# Side-chain replacements in a minibinder for a Pseudonocardiaceae integrase

The target is an integrase from Pseudonocardiaceae, possibly a single domain of it: MTQPQRDRLAEQQAQLLRALLADGPPPPGFDPRRLDVEATALRSKRRRVVAMIQPDVCTDLEDRFVPLFAEYARAHPRTVGSRAREDAAGFVEWLRENGHLPRVKWWRRRATKSR

The starting minibinder is: GKISEEELRAAYPILMKQLRKIIETEPDPDKLIRRLEKLVQKFMKELAEALEGGKLDEAVLKKLEKALEGEEED

Computed backbone of the complex, before any changes:
Amino acid sequence: MTQPQRDRLAEQQAQLLRALLADGPPPPGFDPRRLDVEATALRSKRRRVVAMIQPDVCTDLEDRFVPLFAEYARAHPRTVGSRAREDAAGFVEWLRENGHLPRVKWWRRRATKSR
Amino acid sequence: GKISEEELRAAYPILMKQLRKIIETEPDPDKLIRRLEKLVQKFMKELAEALEGGKLDEAVLKKLEKALEGEEED
Repeated sequence: MTQPQRDRLAEQQAQLLRALLADGPPPPGFDPRRLDVEATALRSKRRRVVAMIQPDVCTDLEDRFVPLFAEYARAHPRTVGSRAREDAAGFVEWLRENGHLPRVKWWRRRATKSR
Repeated sequence: GKISEEELRAAYPILMKQLRKIIETEPDPDKLIRRLEKLVQKFMKELAEALEGGKLDEAVLKKLEKALEGEEED
């Protein structure tokens, strides 16, 4: 396999992973509906894990949780080295940065009330 | 050389089957991501190697399926 062939293969791999993990466009040759089934399952599983780690924040969002998490997850894919606790913390940070949670005005008070 | 759209279309159901198994059976969210990346890498590598040996036919696709199954044991 030549170097240009390896580069194209690596690009195809990255595109597929983005489609599965980061709502990226499906690579040519893959059925978009089939990939979406798996991407949706992965996103739902990721969301449930975040809700387990940050239950008060996610409960406080009520019916906004699912769509807001979908937006966050699309922009912030999980990577091989990432951890679920970091993902949950990143979601909370993203919520604050985007005006969906109040900024912490009292630096001794945390946003999570049950943790 | 590169893996064409037609070749991916013929082979991707094999990948999707193994993806589904990992998603359904792996409870550790961090290990899940590592296993998905490894599966995708293995699929692309095995498919590219199979194409160096000729066309994708049913025998080659079966060999690819077995290779991916061997890598996906929980």

All structures and binding effects here come from computation rather than measurement.

## G to Y at position 1, I to N at position 33

In the starting binder, our first baseline, G1 grazes target Q5, and I33 packs against target R78 and V80. Predicted affinity falls sharply. Y1 rests on Q5, but N33 only skims its neighbors. A polar amide probably suits this partly nonpolar patch poorly, though either replacement could contribute.

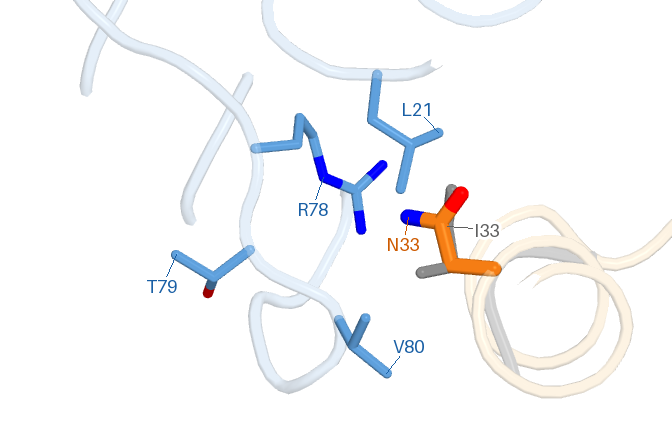
I to N at position 33 near target L21, R78, T79 and V80, with the old side chain gray, the new one orange and target residues blue. Throughout, dashed lines are the polar contacts of just the one model drawn; some don't hold up in repeat predictions, and the text doesn't count them.

## L to I at position 8

Binder L8 lies against target F30. Predicted affinity barely moves. The similarly hydrophobic I8 keeps that contact and adds target G29.

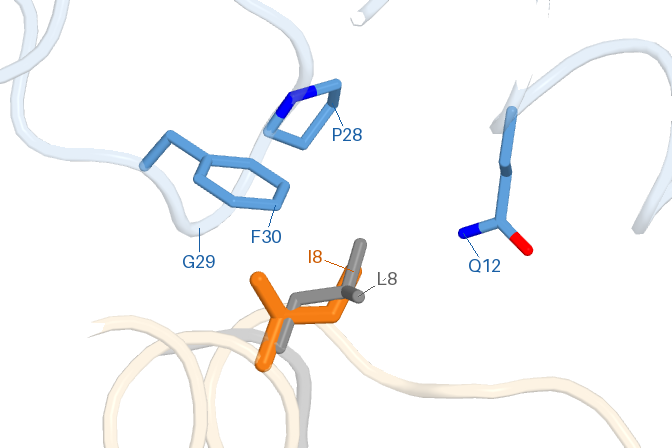
L to I at position 8, beside target G29 and F30.

## Y to D at position 12, Q to T at position 41

Binder Y12 touches target F30, D31 and R34, while Q41 touches target Q13. Predicted affinity holds steady. D12 keeps F30, hydrogen-bonds to the D31 backbone and forms a salt bridge with R34; T41 retains Q13. Polar bonds may compensate for the missing ring.

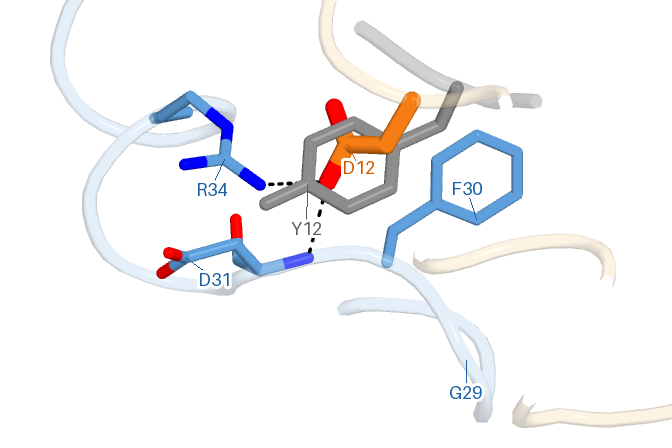
Y to D at position 12, with target F30, D31 and R34.

## E to H at position 5, I to V at position 33

Binder E5 packs against target P28, and I33 against target R78 and V80. Predicted affinity decreases. H5 adds target G29 and V33 keeps both partners, so the contacts offer no clear explanation, although the smaller valine may fill its space less well.

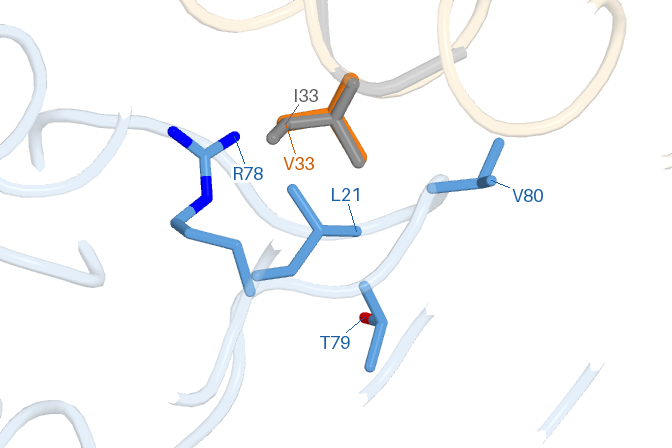
I to V at position 33, near target R78 and V80.

## I to P at position 23, L to F at position 36

Binder I23 and L36 both contact target L42; I23 also touches target E38 and makes a backbone hydrogen bond to K45. Predicted affinity falls steeply, and the mutant cannot be placed reliably on the target. Proline may distort the first helix, or phenylalanine may crowd the interface.

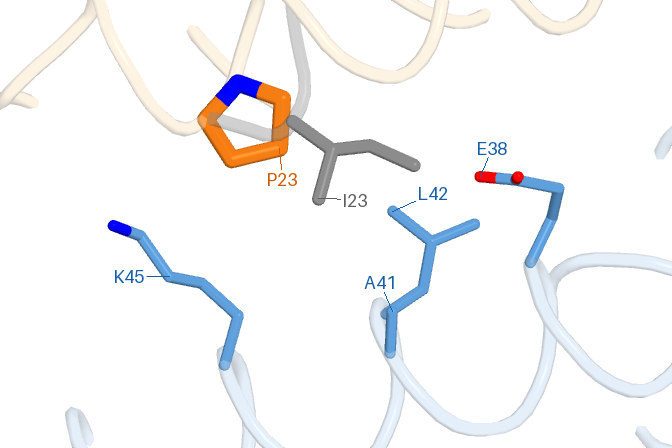
I to P at position 23, with target E38, L42 and K45.

## R to L at position 20, E to D at position 37

Binder R20 forms a salt bridge with target E38, despite lying near the target's positive R34. Binder E37 packs against target L17 and V80. The pair brings a large decrease in predicted affinity. L20 still contacts E38 but cannot pair with its charge, and the shorter D37 trades L17 for a hydrogen bond to target Q13. Either loss could matter.

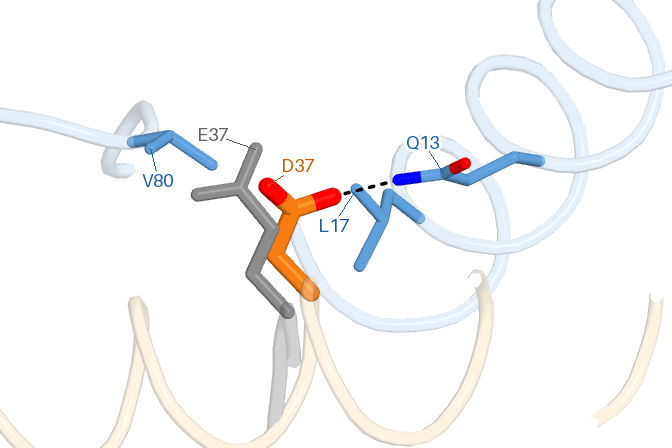
E to D at position 37, among target Q13, L17 and V80.

## E to L at position 5, L to R at position 8

Binder E5 and L8 touch target P28 and F30, respectively. Predicted affinity is essentially unchanged. L5 reaches target P28 and G29, while binder R8 finds no stable partner, suggesting that this edge of the interface is forgiving.

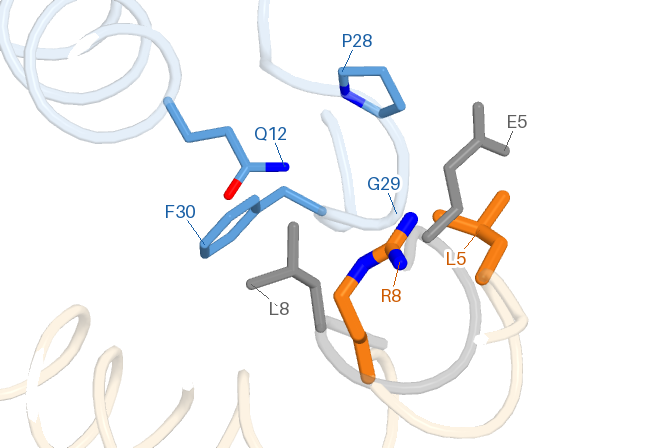
E to L at position 5 and L to R at position 8, near target P28, G29 and F30.

## I to S at position 3, Q to L at position 41

Binder I3 packs against target L9 and makes a backbone hydrogen bond to target Q12; binder Q41 contacts target Q13. Predicted affinity falls. L41 preserves its contact, but S3 disengages, and binder E5 and L8 lose theirs too. The isoleucine may help anchor the binder's N-terminal end.

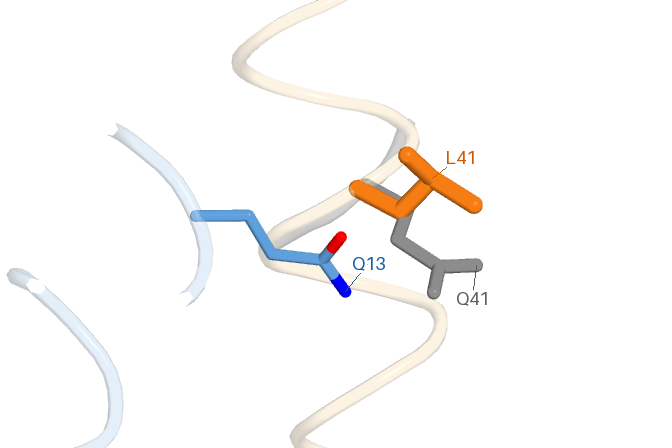
Q to L at position 41, beside target Q13.

## L to K at position 51

Binder L51 has no lasting contact with the target. Predicted affinity stays level. K51 has none either, which probably explains why a charge is tolerated.

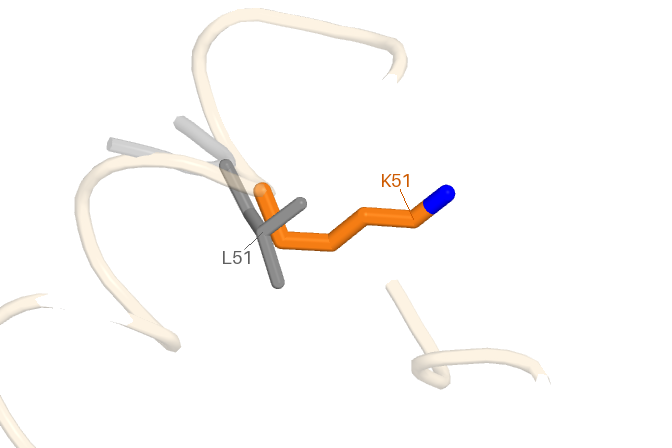
L to K at position 51, with no target residue near enough to draw.

## R to A at position 20, V to N at position 40

Binder R20 pairs with target E38, and V40 sits against target Q13, L16 and L17. This mutant's predicted affinity decreases. A20 loses the salt bridge, while N40 hydrogen-bonds to the Q13 backbone but leaves both leucines. The new bond apparently cannot offset those losses.

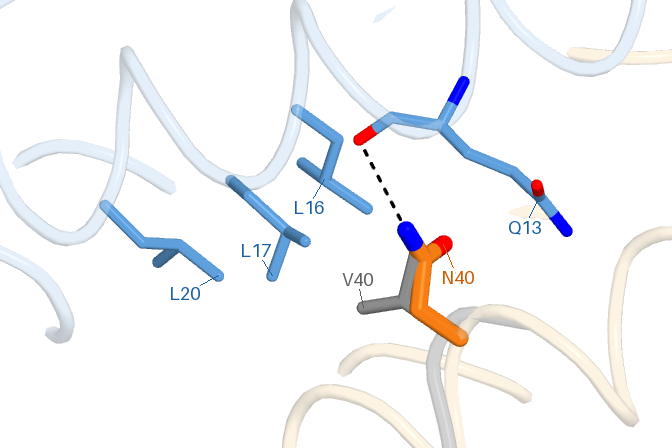
V to N at position 40, facing target Q13, L16 and L17.

## Y to N at position 12, I to L at position 33

Binder Y12 contacts target F30, D31 and R34, and I33 contacts target R78 and V80. Predicted affinity rises, making this mutant the baseline. N12 keeps F30 and hydrogen-bonds to the target backbone at G29 and D31. L33 keeps its partners and reaches target L21. An amide suited to exposed loop backbone and a better-fitting hydrophobic side chain are both plausible causes.

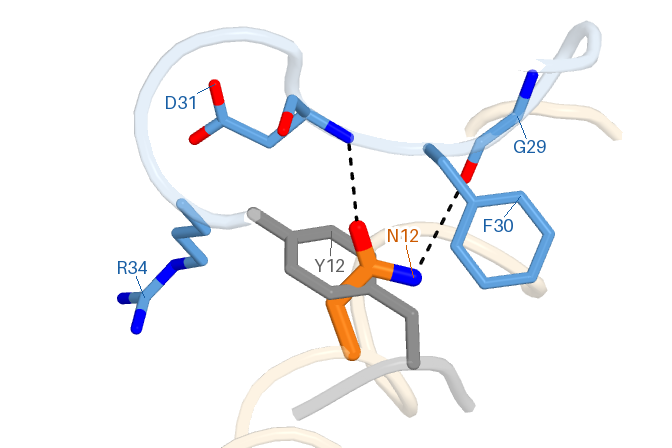
Y to N at position 12, alongside target G29, F30 and D31.

## M to F at position 44

In the new baseline, binder M44 packs against target Q12 and Q13. Predicted affinity increases, and F44 is carried forward. Its ring keeps both contacts and reaches target F30, probably filling the space between the target's helix and loop more fully. This replacement comes alone, so the gain belongs to it.

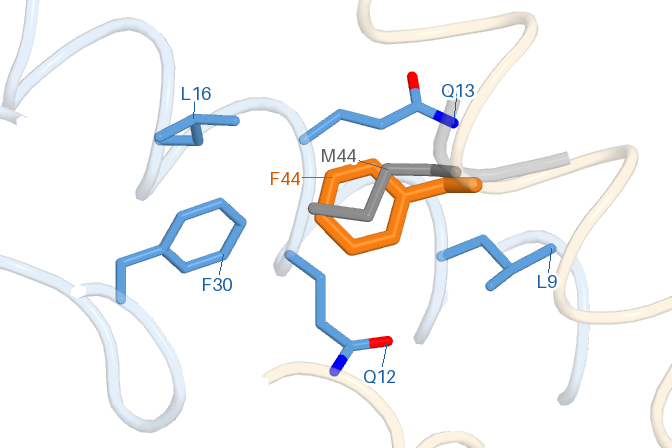
M to F at position 44, with target Q12, Q13, L16 and F30.

## Q to N at position 41

Binder Q41 rests on target Q13. There is little change in predicted affinity. N41 makes the same contact, so the extra length seems unnecessary.

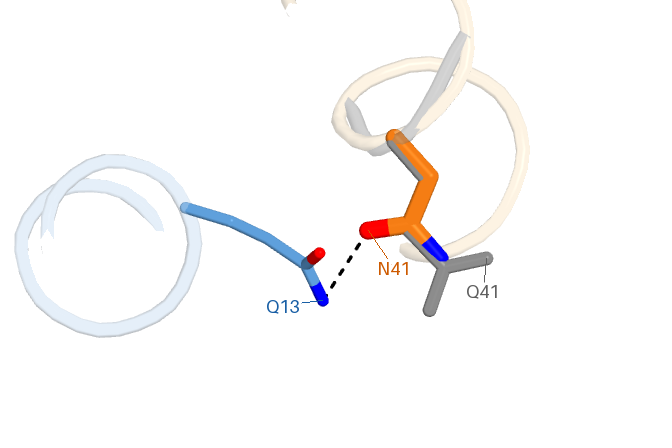
Q to N at position 41, next to target Q13.

## L to R at position 19, L to Y at position 36

Binder L19 and L36 pack against target L20 and L42, respectively. Predicted affinity falls drastically, and no dependable bound arrangement emerges. Burying a charge at 19 or forcing a ring into 36 could each disrupt these leucine contacts.

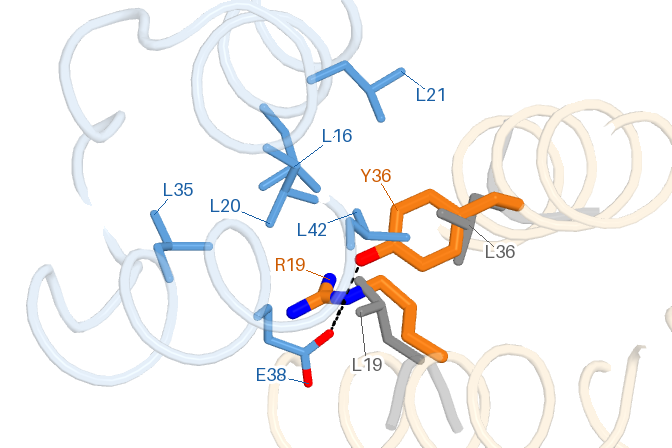
L to R at position 19 and L to Y at position 36, near target L20 and L42.

## V to T at position 40, E to V at position 72

Binder V40 touches target Q13, L16 and L17, whereas E72 makes no persistent target contact. Predicted affinity rises, and both replacements enter the baseline. T40 hydrogen-bonds to Q13 and, unlike asparagine earlier, keeps L16, perhaps because it retains valine's branched shape. V72 stays off the interface, so threonine is the likelier cause, though it is not tested alone.

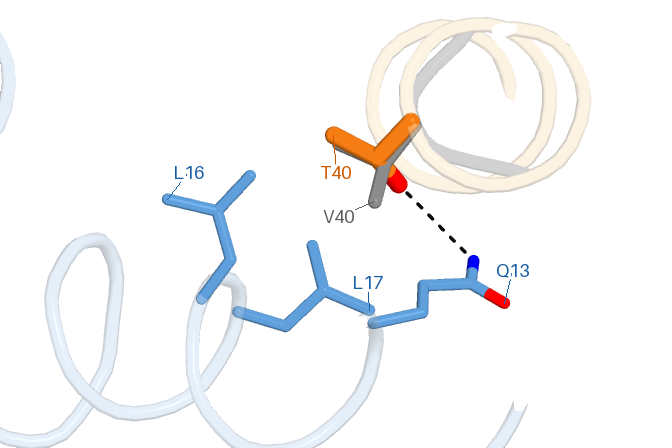
V to T at position 40, with target Q13, L16 and L17.

## E to P at position 5, G to A at position 53

Binder E5 contacts target P28, and G53 has no regular target partner. Predicted affinity remains about the same. P5 keeps P28 and A53 makes no steady contact. Proline is probably tolerated because this position lies at the start of a helix.

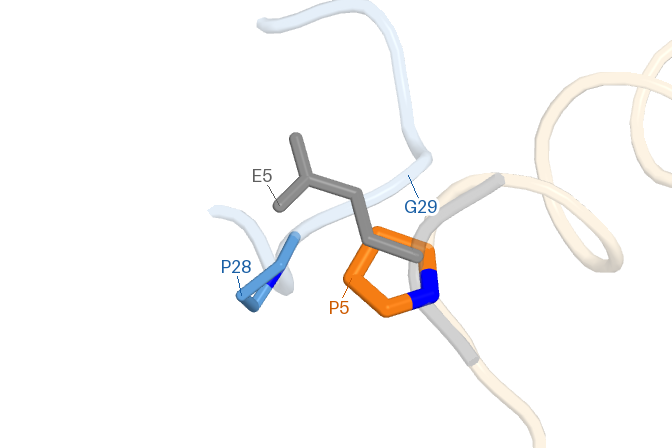
E to P at position 5, near target P28 and G29.

## R to Q at position 9

Binder R9 only brushes target G29. Predicted affinity hardly shifts. Q9 settles against G29, but this peripheral contact seems to add little.

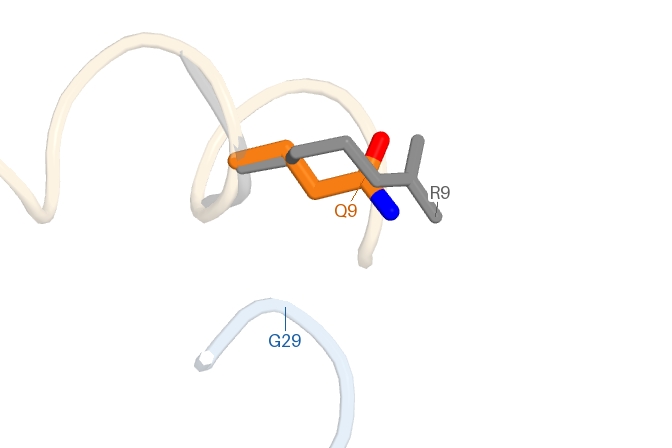
R to Q at position 9, beside target G29.

## K to D at position 2, L to V at position 33

Binder K2 grazes target R8, and L33 packs against target L21, R78 and V80. Predicted affinity decreases. D2 gains a salt bridge with R8, but V33 retains only V80, and binder I3 loses its backbone bond to target Q12. As in the earlier V33 mutant, valine may be too short.

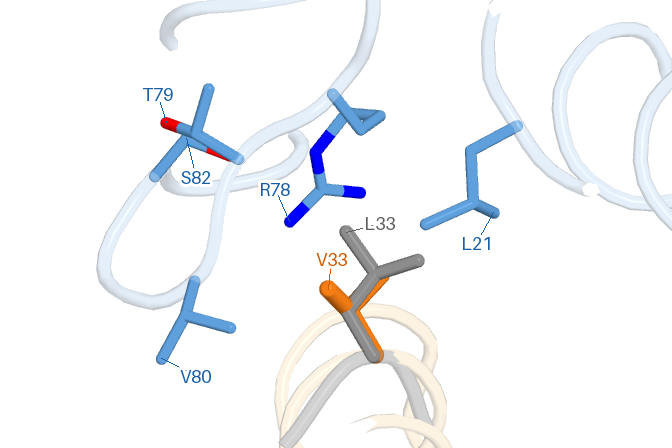
L to V at position 33, near target L21, R78 and V80.

## The final design

The best design carries Y to N at position 12, I to L at 33, V to T at 40, M to F at 44 and E to V at 72. Its predicted affinity is far above the starting design's, and its interface is modelled with confidence.

Its sequence is: GKISEEELRAANPILMKQLRKIIETEPDPDKLLRRLEKLTQKFFKELAEALEGGKLDEAVLKKLEKALEGEVED

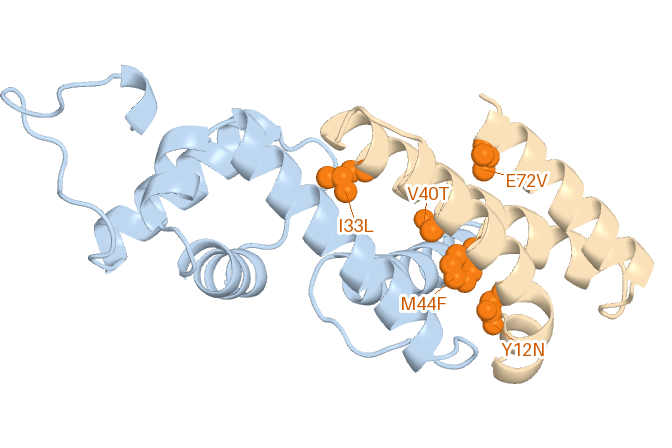
The final complex, with the target pale blue, the binder pale orange and the replaced side chains as orange spheres.

## What this target wants from a binder

The predictions favor a hydrophobic center, with binder L19, I23 and L36 against target L20 and L42. The best-supported single choice is phenylalanine at binder position 44, reaching target F30. Leucine suits position 33, spanning target L21, R78 and V80, and I3 appears useful against target L9.

Around this center, the favored polar residues are binder N12 for the target's loop backbone, T40 for target Q13 and R20 for target E38. Evidence for all but F44 comes from paired replacements. Binder D30 also forms salt bridges with target R78 and R83, but is never varied. Binder positions 5, 8, 9, 41 and 51 appear tolerant.

The predictions argue against valine or asparagine at 33, serine at 3, and removing the charge at 20. Aromatic rings at 36, arginine at 19 and proline at 23 are also best avoided, as they occur only in mutants with no reliable modelled complex.